The target is a CARD domain-containing protein from Culicinae mosquitoes.

Target sequence: MADEVEEVYALLSRHRLTIIRELDQTNLIQILVKNSVINVEDEEQINSEVELEKRCDQLIEVVAKDGFEKFKQFCYAIETECSQLISDLINDKLSQSNEDSKEDTTALITDDYSMENGRTA

Starting binder: QEESESNEEIYRKFRKVIYSLILNLLDLQSIIKKKPKGEDYKEYREEYNEIKEALKEVLSFFRENGVDEEIIKLVEDIIKKLQ

Backbone model:
């Protein structure tokens, strides 16, 4: 659950410049409200920032906090207006998943312990 | 003509279907990676394969009509990487 939020946040942040461009060139925030991806309080939070970069940061935070489900709603709502952004996001997500598919041979690895485990004898 | 506008609306609806299929595929991939047990695993894998086949069919439709090269590239990349 927390991992999904961080994953979506990182994904959106890698495409920050494209999101800023869409905020400047489209009615992105209004599109998201119209499709119930974000609510009016979220809209006010985002629009309280004057700078596009800070509005982008607020938007990313609002979309990422509900994990992949909200991310899917975000993508579906903007697919006609921001198709390049959606293609970039999907390709990025897919490339990350392909790297993880190599771990089939490492199915014995559990995520129950810290990765900082220094196992030097 | 309005028939031409109807075709554009039909393609827009198919684009929405494609994005919905892609996003569900990515969600299923994440679920399958967690290796859920028993019948859930089989059901998720079957749905995953069904979505892959649906994407191939829609891809063929878009290729034959020469529409939306960006989404064609996206779907081609997805199919190639998913094996």
């Amino acid at each position: 659950m927390a991992d999904e939020v961080e994953e979506v946040y990182a994904l959106l942040s890698r495409h920050r410049l494209t999101i800023i461009r869409e905020l400047d060139q489209t009615n992105l925030i209004q599109i998201l409200v119209k499709n119930s991806v974000i609510n009016v309080e979220d809209e006010e939070q985002i629009n309280s920032e004057v700078e596009l970069e800070k509005r982008c940061d607020q938007l990313i935070e609002v979309v990422a906090k509900d994990g992949f489900e909200k991310f899917k709603q975000f993508c579906y709502a903007i697919e006609t207006e921001c198709s390049q952004l959606i293609s970039d996001l999907i390709n990025d997500k897919l490339s990350q998943s392909n790297e993880d598919s190599k771990e089939d041979t490492t199915a014995l690895i559990t995520d129950d312990y810290s990765m900082e485990n220094g196992r030097t004898a | 003509q309005e028939e031409s506008e109807s075709n554009e609306e039909i393609y827009r609806k198919f684009r929405k279907v494609i994005y919905s299929l892609i996003l569900n595929l990515l969600d299923l991939q994440s679920i399958i990676k967690k290796k859920p047990k028993g019948e859930d695993y089989k059901e998720y894998r079957e749905e995953y394969n069904e979505i892959k086949e649906a994407l191939k069919e829609v891809l063929s439709f878009f290729r034959e009509n020469g529409v939306d090269e960006e989404i064609i590239k996206l779907v081609e990349d997805i199919i190639k990487k998913l094996q």

Every structure here is a model, and every verdict on binding is a prediction computed from the modeled interface rather than a measurement.

## Candidate 1: positions 12 and 19

What happens with histidine in place of Arg12 and arginine in place of Tyr19, both in the binder's first helix?

Prediction: The pair is tolerated, and the starting design remains the template. Arg12 only grazes the target's Glu79, and histidine makes no lasting contact. In a shifted pose, Arg19 keeps tyrosine's contacts with target Glu79, Ile86 and Ile90, adding a salt bridge to Glu79 and hydrogen bonds to Ser83 and Ser87. The cost of shedding water from these polar groups may cancel their benefit.

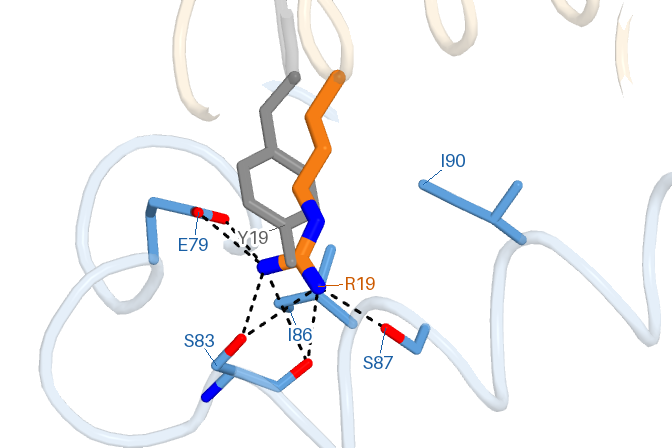
Arginine in place of Tyr19 near target Glu79, Ser83, Ile86, Ser87 and Ile90, with the old side chain gray, the new one orange and the target blue. Each close-up shows one of several predicted models, with close polar atoms joined by dashes; the discussion ignores those that don't recur across predictions.

## Candidate 2: positions 15, 35, 70 and 82

How does the binder fare with valine in place of Arg15, leucine in place of Lys35, phenylalanine in place of Glu70 and isoleucine in place of Leu82?

Prediction: Binding weakens, and no reliable pose emerges. Valine cannot reproduce the first helix's salt bridge from Arg15 to target Glu79. Loop residue Leu82 normally rests against target Leu94, while Lys35 and Glu70 hardly reach the target. Trading three charges for hydrophobic groups may hurt, but no swap is isolated.

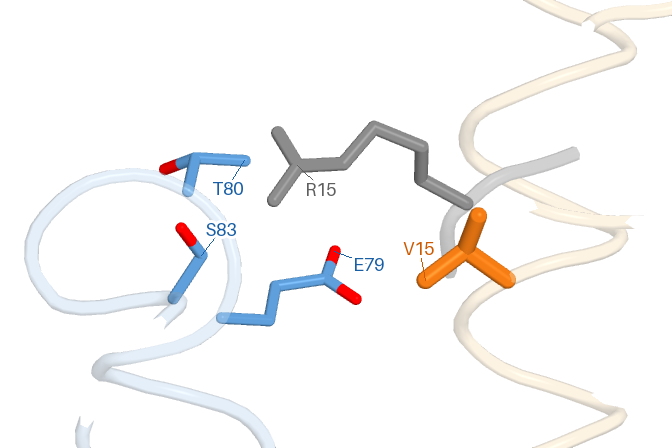
Valine in place of Arg15, with target Glu79, Thr80 and Ser83.

## Candidate 3: positions 20 and 77

What about isoleucine in place of Ser20 in the first helix, with glutamate in place of Asp77 in the third?

Prediction: This is a gain, and the candidate becomes the template. Both serine and isoleucine touch the target's Tyr76, but isoleucine offers the ring more nonpolar surface. Glu77 loses aspartate's faint contact with target Leu94. Ile20 is the likelier contributor, although the swaps are not tested apart.

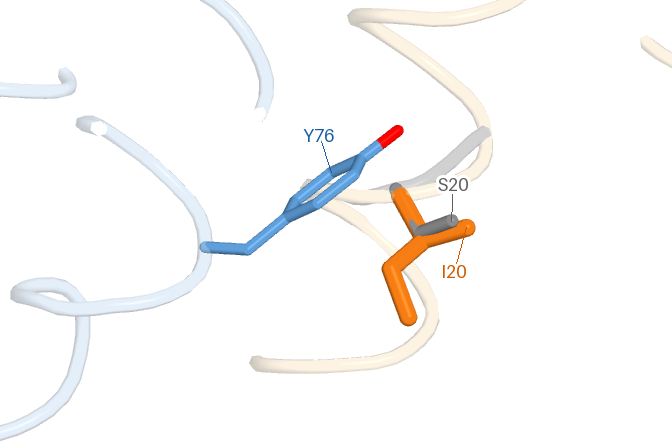
Isoleucine in place of Ser20 beside target Tyr76, with the old binder laid onto the new pose.

## Candidate 4: position 23

Midway along the first helix, what does histidine in place of Leu23 do?

Prediction: It is severely damaging, leaving no dependable pose. Leucine nestles among the target's Lys72, Cys75, Tyr76 and Ile90. This largely nonpolar site probably offers too few hydrogen-bond partners for histidine's ring nitrogens.

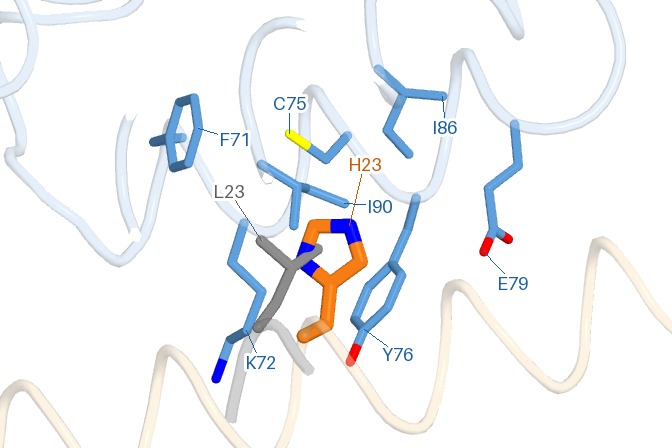
Histidine in place of Leu23 among target residues including Lys72, Cys75, Tyr76 and Ile90.

## Candidate 5: positions 45, 48 and 53

In the second helix, what follows from histidine in place of Arg45, isoleucine in place of Tyr48 and aspartate in place of Glu53?

Prediction: The complex is destabilized. Apart from Arg45 brushing target Leu108, none of these positions holds a contact before or after, so contacts do not explain the loss. The pose moves, perhaps because the swaps disturb the binder's own fold.

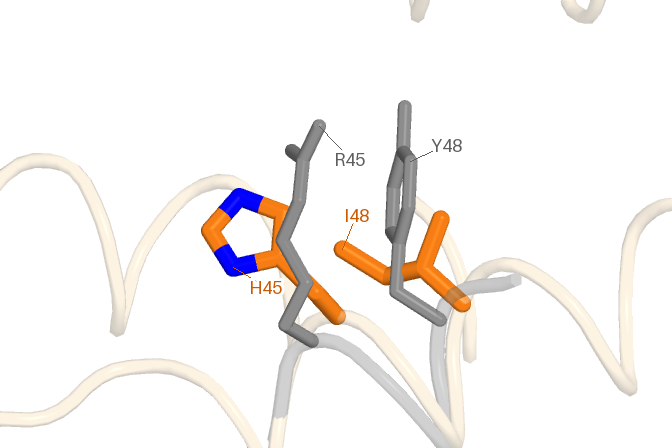
Histidine in place of Arg45 and isoleucine in place of Tyr48, with the old binder laid onto the new pose and no target residue close enough to draw.

## Candidate 6: positions 26 and 78

Suppose the first helix has alanine in place of Leu26 and the third has histidine in place of Ile78. What changes?

Prediction: The result is a loss, with the binder's placement uncertain. In the template, Leu26 meets target Phe68 and Lys93, and Ile78 meets Leu94. Alanine removes nonpolar bulk and histidine adds polarity, so either could loosen this hydrophobic patch.

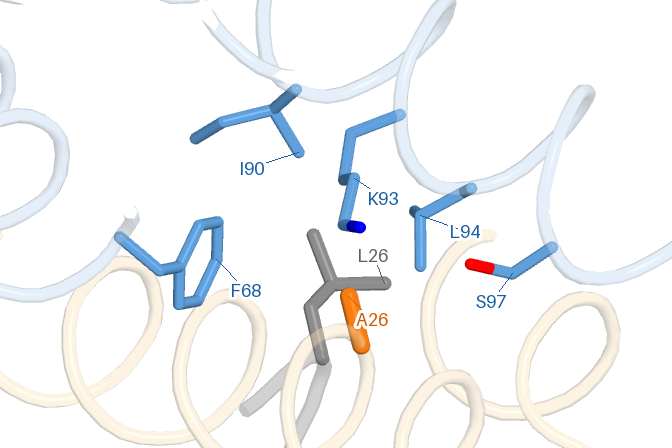
Alanine in place of Leu26, with target Phe68, Ile90, Lys93, Leu94 and Ser97.

## Candidate 7: positions 45 and 81

How does histidine in place of Arg45 fare alongside tyrosine in place of Lys81, at the end of the third helix?

Prediction: The pair weakens binding and yields no trustworthy pose. Lys81 lays its flexible chain against target Leu94, where a rigid ring may fit less well. However, His45 appears in the weaker candidate 5 too, so tyrosine cannot be singled out.

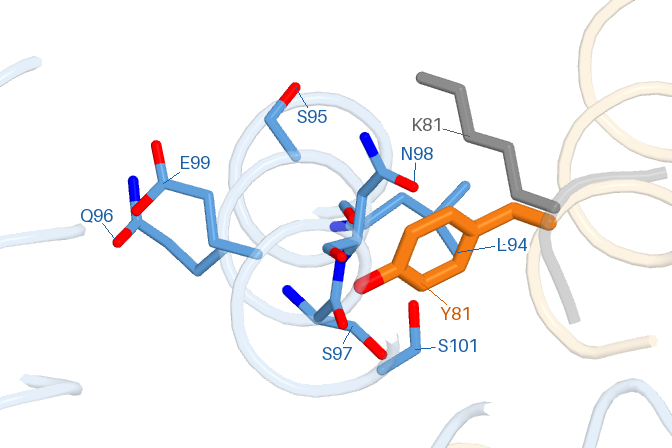
Tyrosine in place of Lys81 near target Leu94, Ser95 and Asn98, with the variant laid onto the earlier design's pose.

## Candidate 8: position 81

And arginine in place of Lys81, on its own?

Prediction: The swap is tolerated, and the template stays as it is. Arginine keeps the positive charge and a long aliphatic stem, which lies against target Leu94 just as lysine's does.

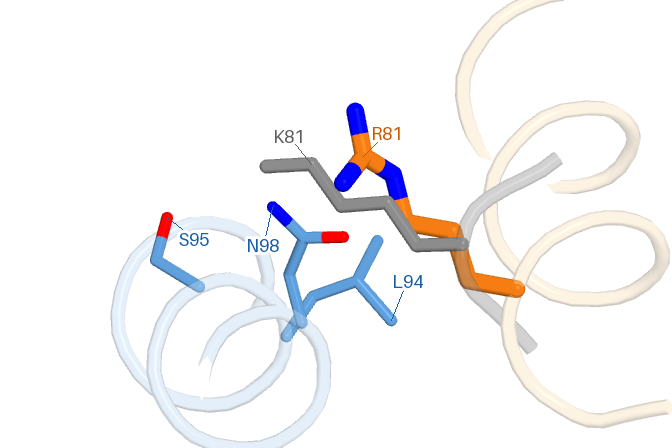
Arginine in place of Lys81, with target Leu94, Ser95 and Asn98.

## Candidate 9: position 78

What is the effect of methionine in place of Ile78 in the third helix?

Prediction: Binding is about the same, so the swap is not kept. Methionine preserves the nonpolar contact with target Leu94. As the pose adjusts, the binder's Arg15 gains a salt bridge to Glu79 while its Ile22 loses touch with Ile90, possibly an even trade.

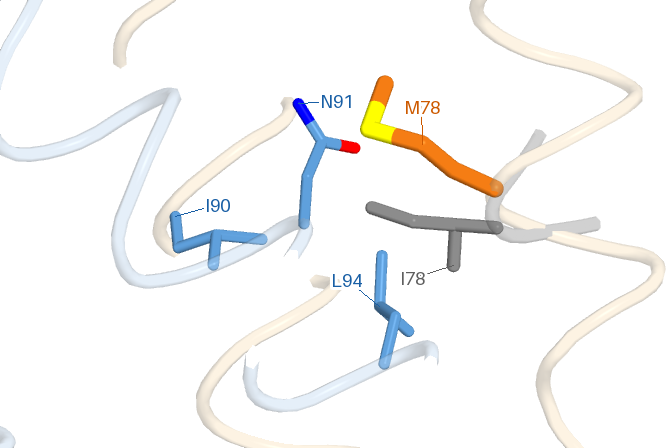
Methionine in place of Ile78, with target Ile90, Asn91 and Leu94.

## Candidate 10: positions 26 and 56

What comes of tyrosine in place of Leu26, with arginine in place of Lys56 in the second helix?

Prediction: The loss is large, and the model cannot place the binder with confidence. Lys56 has no regular target partner, and its swap preserves charge. Suspicion therefore falls on tyrosine, which may be too bulky for leucine's spot against target Phe68 and Lys93.

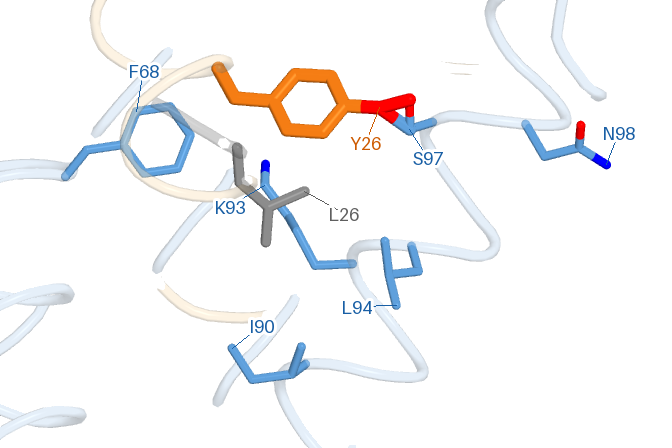
Tyrosine in place of Leu26 near target Phe68, Ile90, Lys93 and Leu94.

## Candidate 11: position 23

How does the first helix respond to phenylalanine in place of Leu23?

Prediction: The swap is neutral, leaving the template unchanged. The ring keeps leucine's contacts with target Lys72, Cys75, Tyr76 and Ile90 and also reaches Phe68 and Phe71. The pose shifts, with binder Arg15 gaining a salt bridge to Glu79 and binder Asn24 losing a hydrogen bond to Lys72. Since this ring fits, histidine's trouble is probably polarity rather than size.

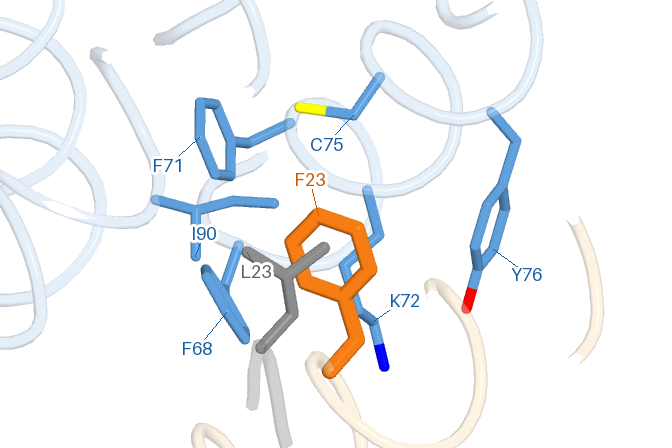
Phenylalanine in place of Leu23, with target Phe68, Phe71, Lys72, Cys75, Tyr76 and Ile90.

## Candidate 12: positions 27, 33 and 82

Consider serine in place of Asp27, alanine in place of Lys33 and valine in place of Leu82. Which way does binding move?

Prediction: It weakens, and no convincing pose is found. Asp27, on the first helix, touches target Phe68 and forms a salt bridge with Lys72, despite the like charge of Glu69 nearby. Serine cannot supply that bridge, and valine shortens the side chain facing target Leu94. Lys33 only skims target Asp100, making the other two swaps likelier causes.

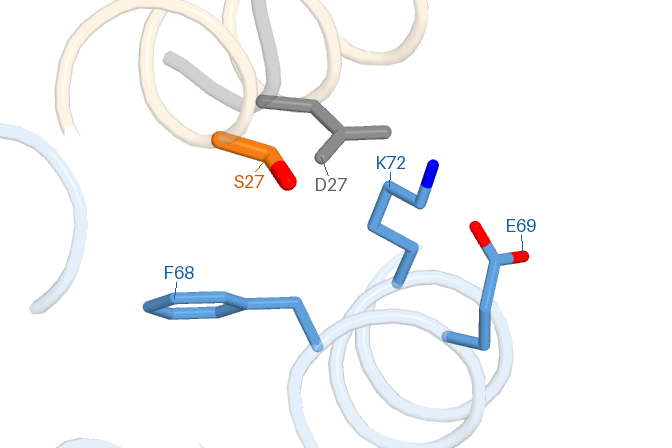
Serine in place of Asp27, with target Phe68, Glu69 and Lys72.

## Candidate 13: positions 19, 74, 76 and 81

What if tryptophan in place of Tyr19 joins three swaps in the third helix: glutamine in place of Leu74, serine in place of Glu76 and arginine in place of Lys81?

Prediction: The set is advantageous and becomes the template. In a shifted pose, Trp19 gives up tyrosine's hydrogen bond to target Ser87 but covers Ser83 and Ser87 as well as Glu79, Ile86 and Ile90. Gln74 stays against Ser87 and adds a hydrogen bond to Gln84. Arg81 retains Leu94 and hydrogen-bonds to Asn91, Ser95 and, through backbone, Asn98. Binder position 76 stays out of contact.

Elsewhere, binder Lys16 gains a salt bridge to Glu79, Leu26 trades Lys93 for Ile90, and Asn24 loses its bond to Lys72. Broader coverage and new hydrogen bonds plausibly both help, though Arg81 alone is neutral in candidate 8.

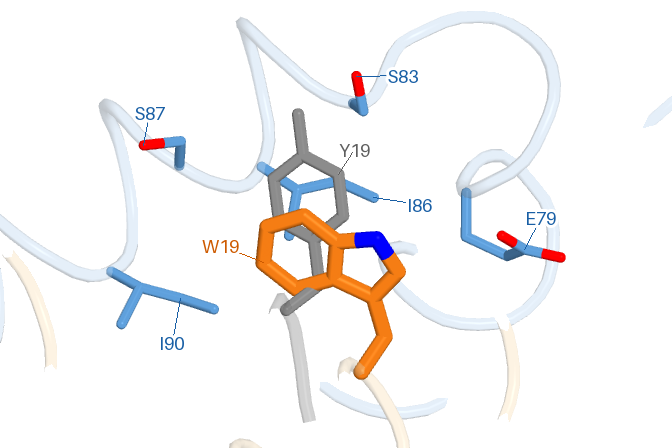
Tryptophan in place of Tyr19, with target Glu79, Ser83, Ile86, Ser87 and Ile90.

## Candidate 14: position 26

What does valine in place of Leu26 do in the first helix?

Prediction: It strengthens binding and is carried forward. Valine keeps target Phe68 and Leu94 and exchanges Ile90 for Lys93. Binder Lys33 gains a hydrogen bond to Asn98, and Gln74 gains one to Ser83, while salt bridges from Lys16 to Glu79 and from Lys34 to Glu4 disappear. Given the losses in candidates with alanine and tyrosine here, a compact branched side chain may fill the space without crowding it.

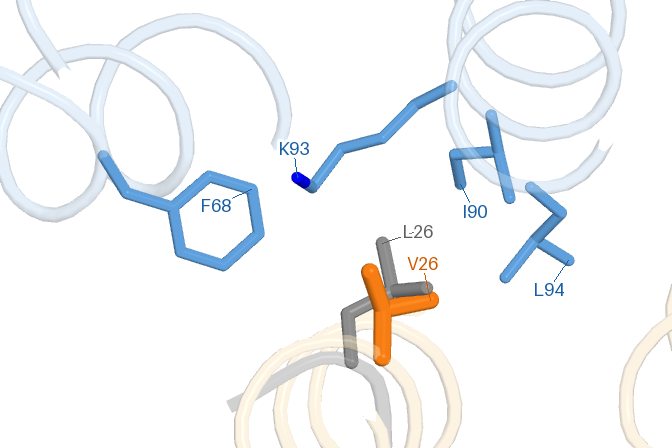
Valine in place of Leu26, with target Phe68, Ile90, Lys93 and Leu94.

## Candidate 15: positions 14, 27 and 39

What results from leucine in place of Phe14, glutamate in place of Asp27 and lysine in place of Glu39?

Prediction: The complex is stabilized, and all three swaps enter the template. Glu27 has the same target neighbors as aspartate: Phe68, its salt-bridge partner Lys72 and the like-charged Glu69. Position 14 in the first helix and position 39 in the second hold no contact either way. The contacts leave this gain unexplained, though glutamate's longer reach or greater helix propensity could contribute.

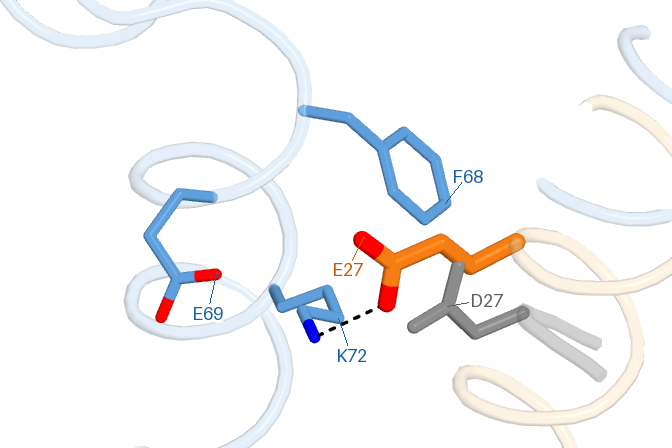
Glutamate in place of Asp27, with target Phe68, Glu69 and Lys72.

## Candidate 16: positions 77 and 78

How does the third helix fare with tyrosine in place of both Glu77 and Ile78?

Prediction: Binding weakens sharply. Position 77 still only brushes target Asn91. Tyr78 keeps isoleucine's contact with Ile90, reaches Leu94, and hydrogen-bonds to Ser87 and Asn91. Binder Asn24 and Ser30 gain hydrogen bonds too, while Lys33 loses target Ser97 and Gln74 loses Ser83. The added contacts do not account for so large a loss; the bulky rings may strain the fit.

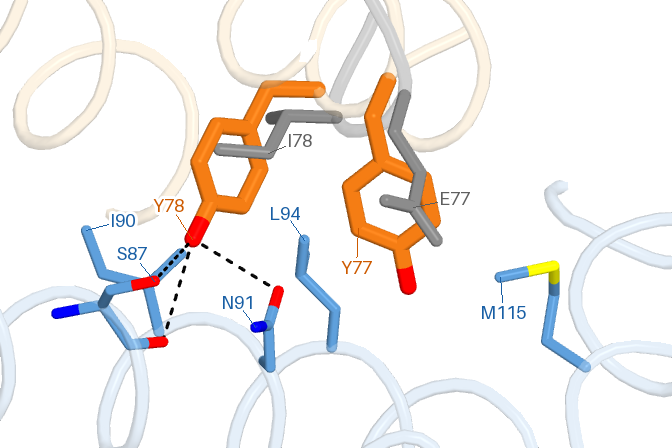
Tyrosines in place of Glu77 and Ile78 near target Ser87, Ile90, Asn91 and Leu94, with the old binder laid onto the new pose.

## Candidate 17: positions 23, 30, 48 and 74

What happens with lysine in place of Leu23, threonine in place of Ser30, leucine in place of Tyr48 and asparagine in place of Gln74?

Prediction: The combination is highly damaging, and no credible pose remains. Lysine would bring a charge into leucine's nonpolar site, beside the target's own Lys72. Asparagine may be too short for glutamine's hydrogen bonds to target Ser83 and Gln84. Ser30 and Tyr48 make little or no contact, but the blame cannot be apportioned.

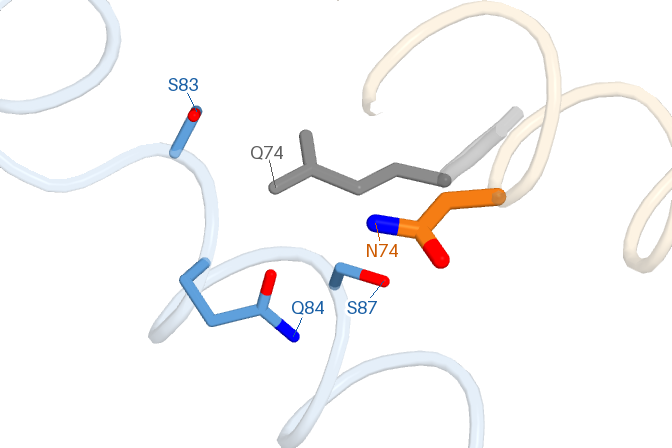
Asparagine in place of Gln74 near target Ser83, Gln84 and Ser87, with the variant laid onto the earlier design's pose.

## Candidate 18: positions 23, 74 and 81

What about isoleucine in place of Leu23, arginine in place of Gln74 and glutamate in place of Arg81?

Prediction: A large loss follows. Ile23 keeps leucine's target partners, but Arg74 retains only a hydrogen bond to the backbone of Ser83, losing Gln84 and Ser87. Glu81 holds Leu94 and adds a bond to Asn98 but lets go of Asn91. Binder Trp19 also loses Ile90, and Lys33 loses Ser97. The third helix's thinner polar network is a plausible cause, though isoleucine's different shape could matter too.

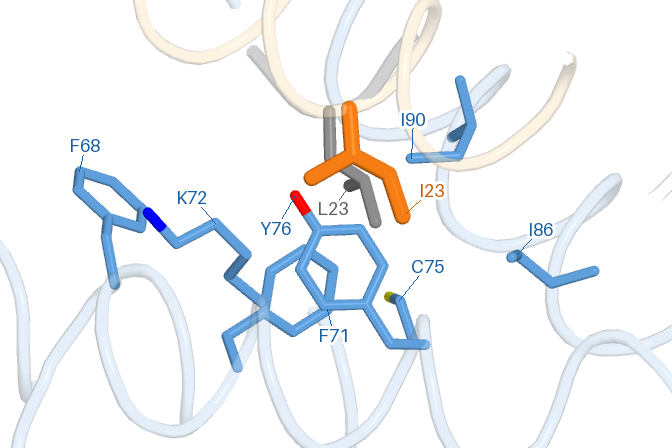
Isoleucine in place of Leu23 among target residues including Lys72, Cys75, Tyr76 and Ile90.

## Candidate 19: position 9

Early in the first helix, what does alanine in place of Glu9 change?

Prediction: The swap is tolerated but not adopted. Neither side chain holds a target contact, and both suit a helix.

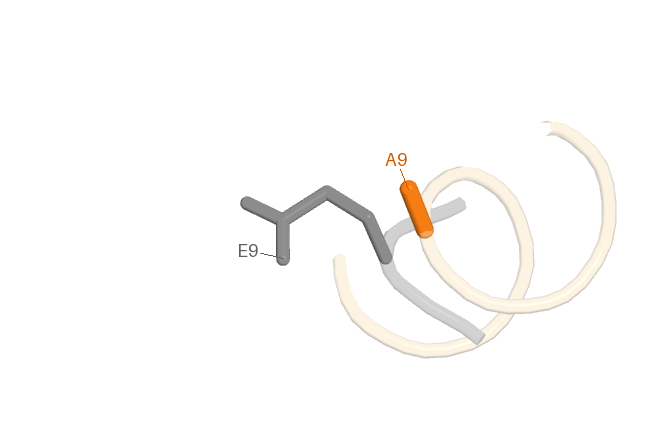
Alanine in place of Glu9, with no target residue close enough to draw.

## What the predictions favor

Candidate 15 is the best overall. It combines the swaps of candidates 3, 13, 14 and 15, has a confidently modeled interface, and is predicted to bind far better than the starting design.

Final binder: QEESESNEEIYRKLRKVIWILILNLVELQSIIKKKPKGKDYKEYREEYNEIKEALKEVLSFFRENGVDEEIIKQVSEIIKRLQ

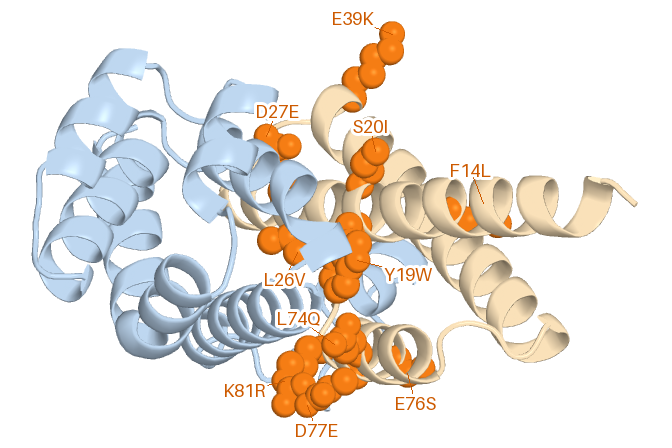
The whole final complex, with the target pale blue, the binder pale orange and side chains that differ from the start shown as orange spheres.

The predictions favor a nonpolar strip along the binder's first helix. It has a broad aromatic at 19 over target Glu79, Ile86 and Ile90, isoleucine at 20 against Tyr76, and isoleucine at 22 against Ile90. Position 23 suits leucine or phenylalanine, reaching Cys75 and its neighbors, while 26 prefers a compact valine against Phe68, Lys93 and Leu94. Binder Ile78 and Leu82 extend the nonpolar cover over target Ile90 and Leu94.

Around that core, the favored design has an acid at 27 for target Lys72, lysine at 33 for Ser97, glutamine at 74 for Ser83 and Gln84, and arginine at 81 for Asn91 and Leu94. Apart from Val26, the retained swaps help only as tested in groups, so their individual worth is uncertain.

The clearest thing to avoid is a polar side chain at 23. With less certainty, the predictions also disfavor alanine or tyrosine at 26, paired tyrosines at 77 and 78, removing the acid at 27, and replacing Gln74 with asparagine or arginine. Extra contacts alone do not ensure a predicted gain, and swaps away from the interface are not always harmless.